Mutations in a minibinder against SarZ

The binder covers a mostly helical surface of SarZ, an HTH-type transcriptional regulator from Bacillota. One side comes from the target's N-terminal region, where acidic residues border a row of isoleucines. The other comes from later helices and a short loop, which mix nonpolar and charged side chains.

Target sequence: MDSFNKELNDILVDTFKIITKIEEISIKRTGHDLSVSEVHILESAADDQGKGRTITDIAEDLRITLPSVTVAINKLVKKGYVTKARDEADGRKVYVKLTEKGMQMDRVHRYFHKKLVSNIAAGLREDEKEALYNAMMKMNGFFEKRLLKERP

The starting binder, 90 residues with two helices: SLGLQILRVMKRILKYMEQIAYHMIDQMAATMKFLDTMTALRENGGTEAQKEAARQERKTELARVEKLFAPVQKKHRAVVRELVELQKKQ

In silico complex, binder last:
Amino acid sequence: MDSFNKELNDILVDTFKIITKIEEISIKRTGHDLSVSEVHILESAADDQGKGRTITDIAEDLRITLPSVTVAINKLVKKGYVTKARDEADGRKVYVKLTEKGMQMDRVHRYFHKKLVSNIAAGLREDEKEALYNAMMKMNGFFEKRLLKERP
Amino acid sequence: SLGLQILRVMKRILKYMEQIAYHMIDQMAATMKFLDTMTALRENGGTEAQKEAARQERKTELARVEKLFAPVQKKHRAVVRELVELQKKQ
Repeated sequence: MDSFNKELNDILVDTFKIITKIEEISIKRTGHDLSVSEVHILESAADDQGKGRTITDIAEDLRITLPSVTVAINKLVKKGYVTKARDEADGRKVYVKLTEKGMQMDRVHRYFHKKLVSNIAAGLREDEKEALYNAMMKMNGFFEKRLLKERP
Repeated sequence: SLGLQILRVMKRILKYMEQIAYHMIDQMAATMKFLDTMTALRENGGTEAQKEAARQERKTELARVEKLFAPVQKKHRAVVRELVELQKKQ
């Protein structure tokens, strides 16, 4: 592996590890007993301002399988973070709605990310922000291409 | 190799972003502890002195974290400046 390809590989691997670790630690420090994937499901369910989403909508939003979302939702129900309700008009539709505990977790986690971004950007000039954005977008572009190829 | 220099600067930026994230996690932990303490005091008839002590504890912890955090942000900004200069050469 030449030096450029080695450095590129190291950055991609390190970026993934760091993001995953930061997510895990930030969730652990809230005191909530949740995995990263469970928090992402809460966030997806909350995106309609807490009115509820179908399990199918959540699976599509997160780009994961319907059985995987179903298992995670059942765990979140048992932990008290969400409720399920069946659509009266179409019994095949199951809506997921956050409880107060679920909304608390969603708000705390979103606040953490807003704060993190603002601190990373703090004190940067506009040309510095653009340089950082351009470098990050090039790296994310590689990851996004792989995700689109893996989508069922 | 300019491409290699850019990648190596990005690796350094990533390391500083990680440190910034750990300081933010510490700030969040101090805030969550404060909120839990205030909830418990409200539910159990806590005194105003106890509530003020909790407020002061949070203030002290946030000041400690900020003192450790400022040098990391300064280094982060300096490395982002290096990225700007390298990208101008492209």

Every structure and binding outcome here comes from computation, with no experimental measurement behind it. Each round mutates the current lead, which at first is the starting design.

Round 1 tests R81->A in helix 2, where the arginine forms a salt bridge with target E128 but lies near the like-charged target R125. Given this mutation, the variant is expected to roughly equal the current lead in binding. Alanine only grazes E128, so losing an attraction and a repulsion together may cancel out. The lead stays.

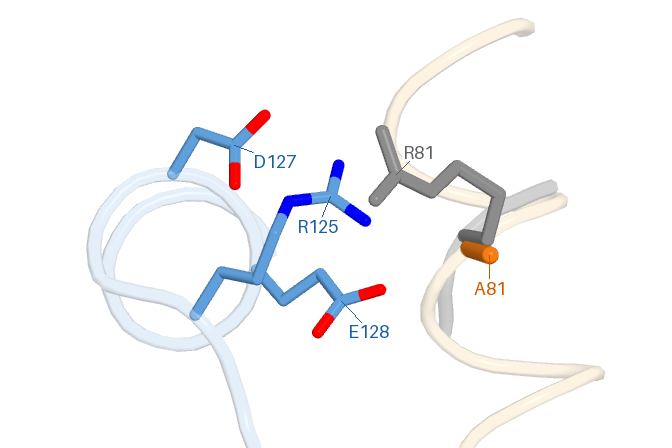
R81->A, with the old side chain gray, the new one orange and target R125, D127 and E128 blue. The close-ups each come from a single predicted structure, whose polar contacts are dashed; the text follows the consensus of the predictions, so the two can differ.

Round 2 combines R8->Y, K11->H, R77->D and L83->I. In helix 1, R8 and K11 both pair with target E7; in helix 2, R77 rests on target G123 and L124, and L83 on target A131. Versus the current lead, the variant is predicted to bind worse. Y8 still touches E7 and H11 hydrogen-bonds to target D14, but both salt bridges go, and D77 and I83 make no lasting contact. Losses on both helices probably add up.

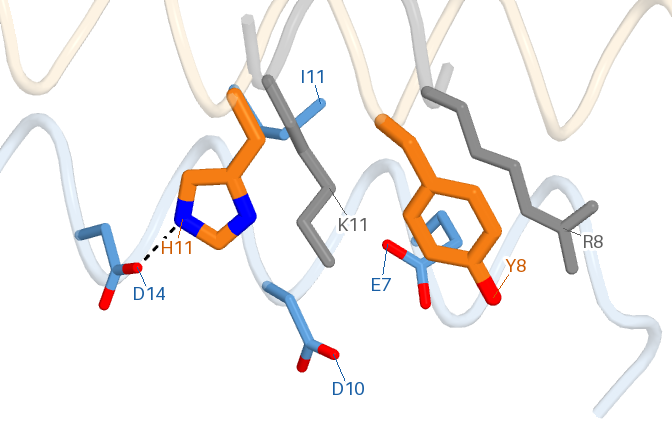
K11->H and R8->Y beside target E7, D10, I11 and D14.

Round 3 tries A21->F at a helix 1 alanine that sits against target I22 and L116. With it in place, modelled binding is weaker than for the current lead. The ring also reaches target I18 and I120, while binder I20 and M28 lose contacts. Its bulk may keep the helix from seating closely.

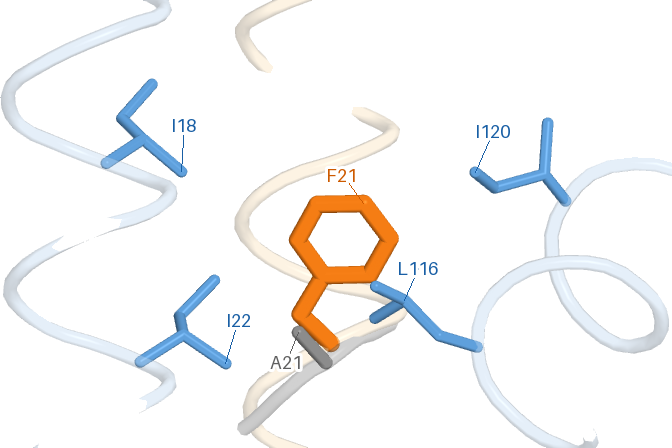
A21->F among target I18, I22, L116 and I120.

Round 4 makes M32->A farther along helix 1, where methionine touches target T30 and V108. The mutation greatly strengthens predicted binding, and the variant becomes the current lead. Alanine keeps only V108, but packing shifts along the helix: binder I25 gains target I22, and binder T31 gains target Y111. The smaller side chain probably lets the helix settle better.

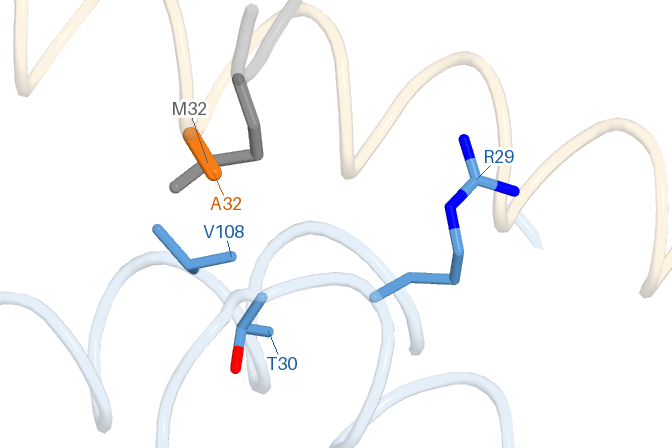
M32->A near target R29, T30 and V108.

Round 5 brings L7->V, I25->V, Q73->N and V84->A. Binder L7 touches target F4, E7 and L8, and binder I25 nestles among target I22, I25, S26, R29 and F112. Q73 hydrogen-bonds to target N119, and V84 meets target E128. Given these mutations, the variant is expected to fall far short of the current lead. A84 keeps its contact, but V7 loses target L8, V25 loses target I22, and N73 no longer bonds to N119. The shorter side chains seem to lack reach, though none is tested alone.

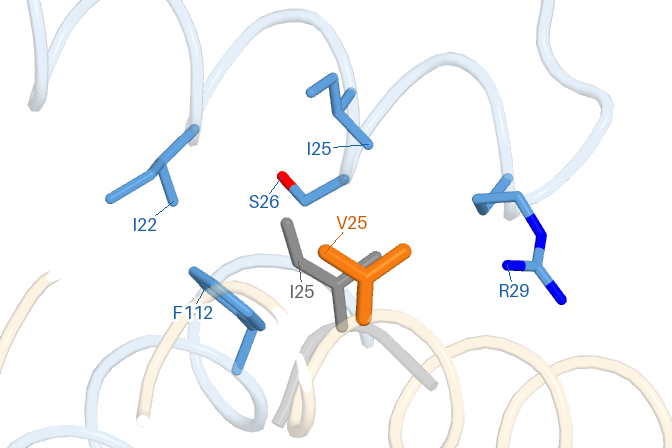
Binder I25->V with target I22, I25, S26, R29 and F112.

Round 6 applies M24->V, M28->N, L62->F and Q87->F. M24 lies against target F112, K115, L116 and N119, and M28 against target S26, R29, T30, V108 and F112. L62 grazes target Y111, and Q87 hydrogen-bonds to the backbone of target A131. Versus the current lead, the variant is computed to bind about equally well and is not kept. V24 retains its partners, F62 stays marginal, and F87 touches A131 without the bond. N28 loses much of its packing but bonds to the backbone of V108 and F112, which may compensate.

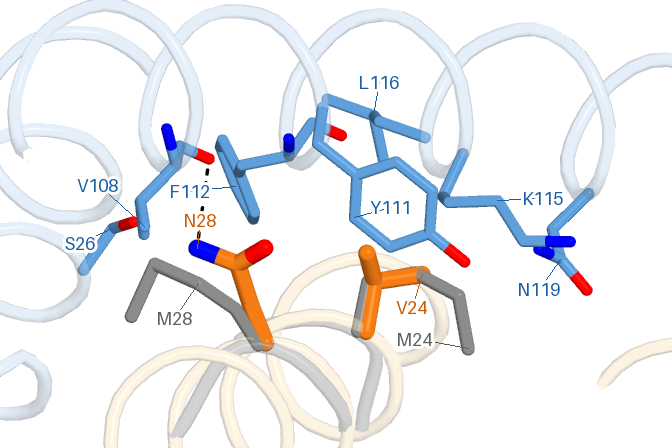
M28->N and M24->V facing target S26, V108, Y111, F112, K115, L116 and N119.

Round 7 tests I13->V, R58->I, V80->K and Q87->F. I13 touches target L132, V80 covers target L124 and E128, and R58 and Q87 hydrogen-bond to target Y111 and A131, respectively. With these in place, predicted binding is far weaker than for the current lead. The binder cannot be placed reliably, so there are no contacts to read. A lysine charge against nonpolar L124 is one plausible cause.

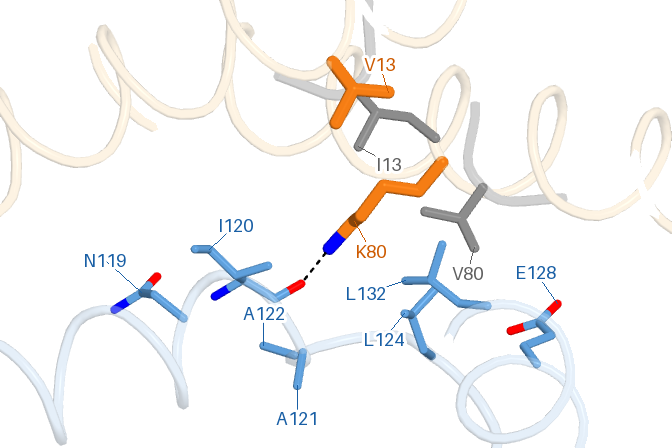
V80->K and I13->V with target I120, L124, E128 and L132.

Round 8 makes F69->L in helix 2, where the ring leans on target N119. The mutation leaves modelled binding essentially unchanged, and the lead stays. Leucine hardly reaches N119, suggesting that this contact contributes little.

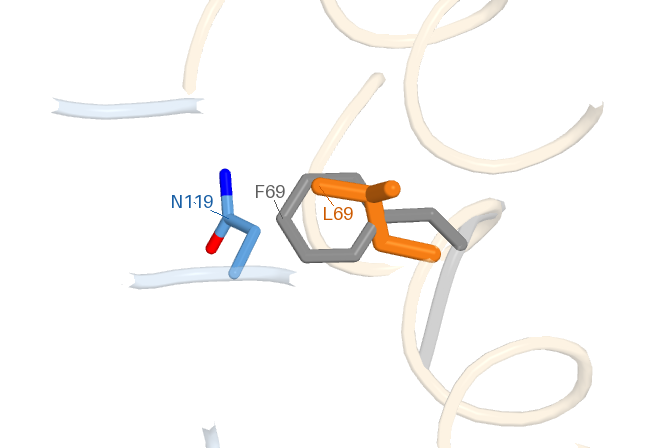
F69->L next to target N119.

Round 9 combines M10->I, L14->Q, I20->W and R77->N. M10 meets target A135, L14 target I11, and R77 target G123 and L124, while I20 skims target L116, N119 and I120. Given these mutations, binding is expected to fall well below that of the current lead. No dependable bound arrangement emerges. A polar glutamine in a nonpolar patch or a crowding tryptophan could be responsible.

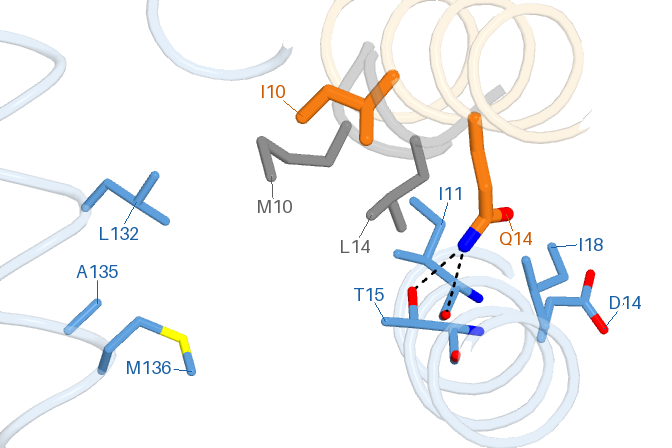
L14->Q and M10->I with target I11, T15, I18, L132, A135 and M136.

Round 10 introduces R8->K, E18->N, R58->F and L62->F. R8 forms a salt bridge with target E7, and E18 touches target I18. R58 hydrogen-bonds to target Y111, which L62 just brushes. Versus the current lead, the variant is predicted to bind better, and all four mutations carry forward. K8 touches E7 without the bridge, N18 stays on I18, F58 only grazes Y111, and F62 now lies against target Y111 and K115. Aromatic packing or the removal of a charge beside I18 may help, although L62->F brings no evident gain in the round 6 combination.

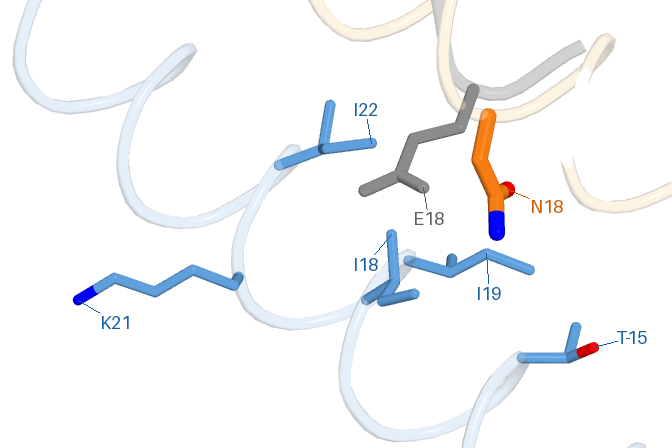
E18->N beside target T15, I18, I19, K21 and I22.

Round 11 tries Y22->M, T31->V, A32->I and V80->K. Y22 touches target I22, T31 target V108, A32 target T30 and V108, and V80 target L124 and E128. With these in place, computed binding is much weaker than for the current lead, and the binder's position is uncertain. Renewed bulk at position 32 may undo the gain of round 4, and V80->K is again a suspect.

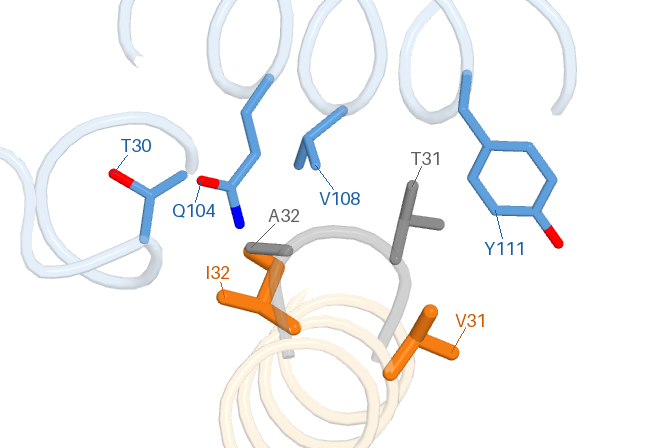
A32->I and T31->V near target T30, Q104, V108 and Y111.

Round 12 applies K8->S, K11->A, I25->E and R81->I. K8 touches target E7, and K11 pairs with target E7 and D10. Binder I25 contacts target I22, I25, S26 and R29, and binder R81 sits near target R125. The set sharply weakens predicted binding. S8 and A11 let go of the target, I81 only skims target E128, and E25 trades its packing for a salt bridge with R29. That bridge probably cannot repay the lost nonpolar contact and K11 pairings.

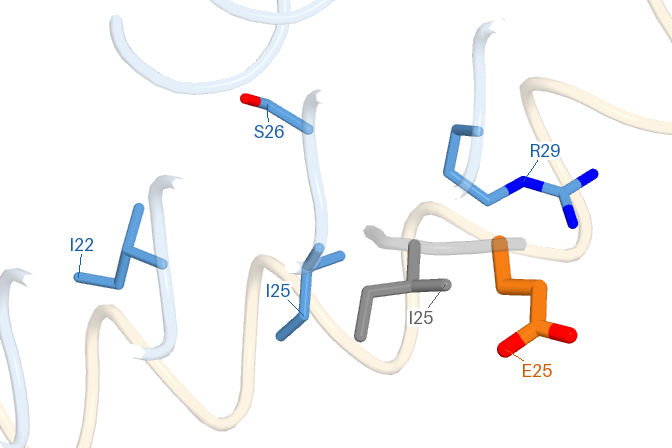
Binder I25->E with target I22, I25, S26 and R29.

Round 13 tests H76->L in helix 2, where histidine rests on target I120 and hydrogen-bonds to its backbone. Given this mutation, the variant is expected to about match the current lead, which stays. Leucine keeps the packing without the bond, so the bond appears dispensable.

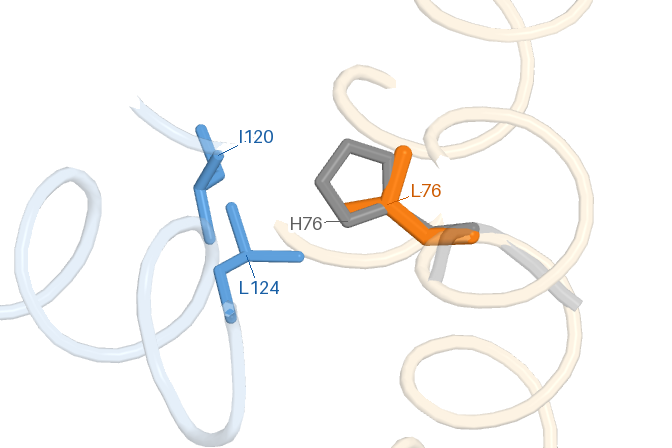
H76->L beside target I120 and L124.

Round 14 combines K11->R, M17->I, M24->G and H76->L. K11 pairs with target E7 and D10, and M17 reaches target I120, L132 and M136. M24 covers target F112, K115, L116 and N119, and H76 meets target I120. Versus the current lead, the variant is modelled to bind worse. R11 adds a salt bridge to target D14, but I17 keeps only I120 and G24 loses nearly all contact. Since H76->L alone is neutral, the likely cost is the lost methionine packing, perhaps with glycine loosening the helix.

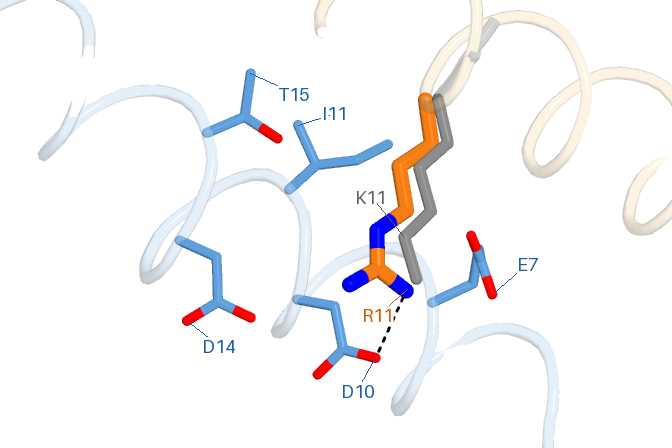
K11->R with target E7, D10, I11, D14 and T15.

Round 15 makes V84->K in helix 2, where valine touches target E128. With it in place, predicted binding is about the same as for the current lead, and it is not adopted. Lysine touches target A131 and forms a salt bridge with target D127, but its approach to the positive target R125 may offset that gain.

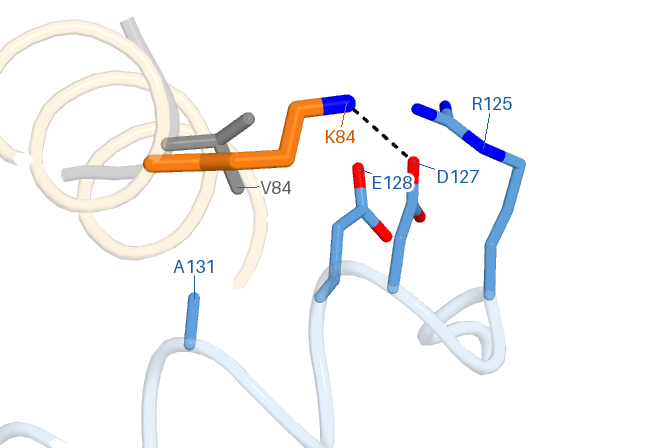
V84->K among target R125, D127, E128 and A131.

The best design is the round 10 variant, which carries R8->K, E18->N, M32->A, R58->F and L62->F. It has a confidently modelled interface and is predicted to bind far better than the start.

Final sequence: SLGLQILKVMKRILKYMNQIAYHMIDQMAATAKFLDTMTALRENGGTEAQKEAARQEFKTEFARVEKLFAPVQKKHRAVVRELVELQKKQ

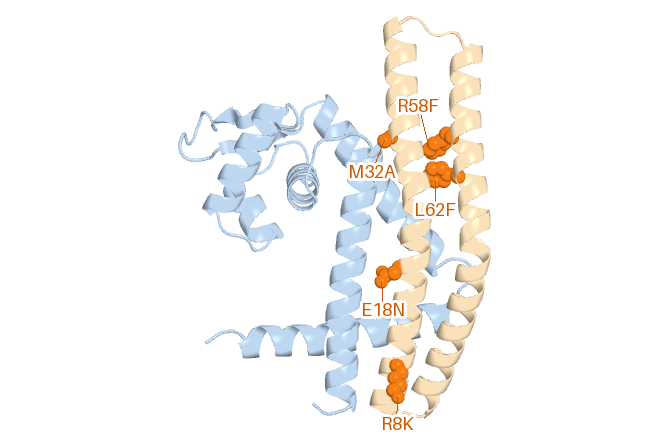
The final complex, with the target pale blue, the binder pale orange and side chains that differ from the start as orange spheres.

Against this surface, the predictions favor a closely seated helix 1, with alanine at binder positions 21 and 32, the two preferences shown by single mutations. Combined mutations suggest keeping substantial nonpolar side chains at 7, 17 and 25, methionine or valine at 24, and a positive charge at 11 facing target E7 and D10. On helix 2 they favor a nonpolar residue at 80 against target L124. A neutral residue at 18 and phenylalanines at 58 and 62 belong to a favorable set whose individual effects remain unresolved.

Binder positions 69, 76, 81 and 84 tolerate the single changes tried, and a salt bridge from a positive side chain near target R125 brings no evident net benefit. The predictions argue against bulk at 21 or 32 and, less directly, against charge at 25 or 80, glycine at 24, and shortening several interface side chains at once.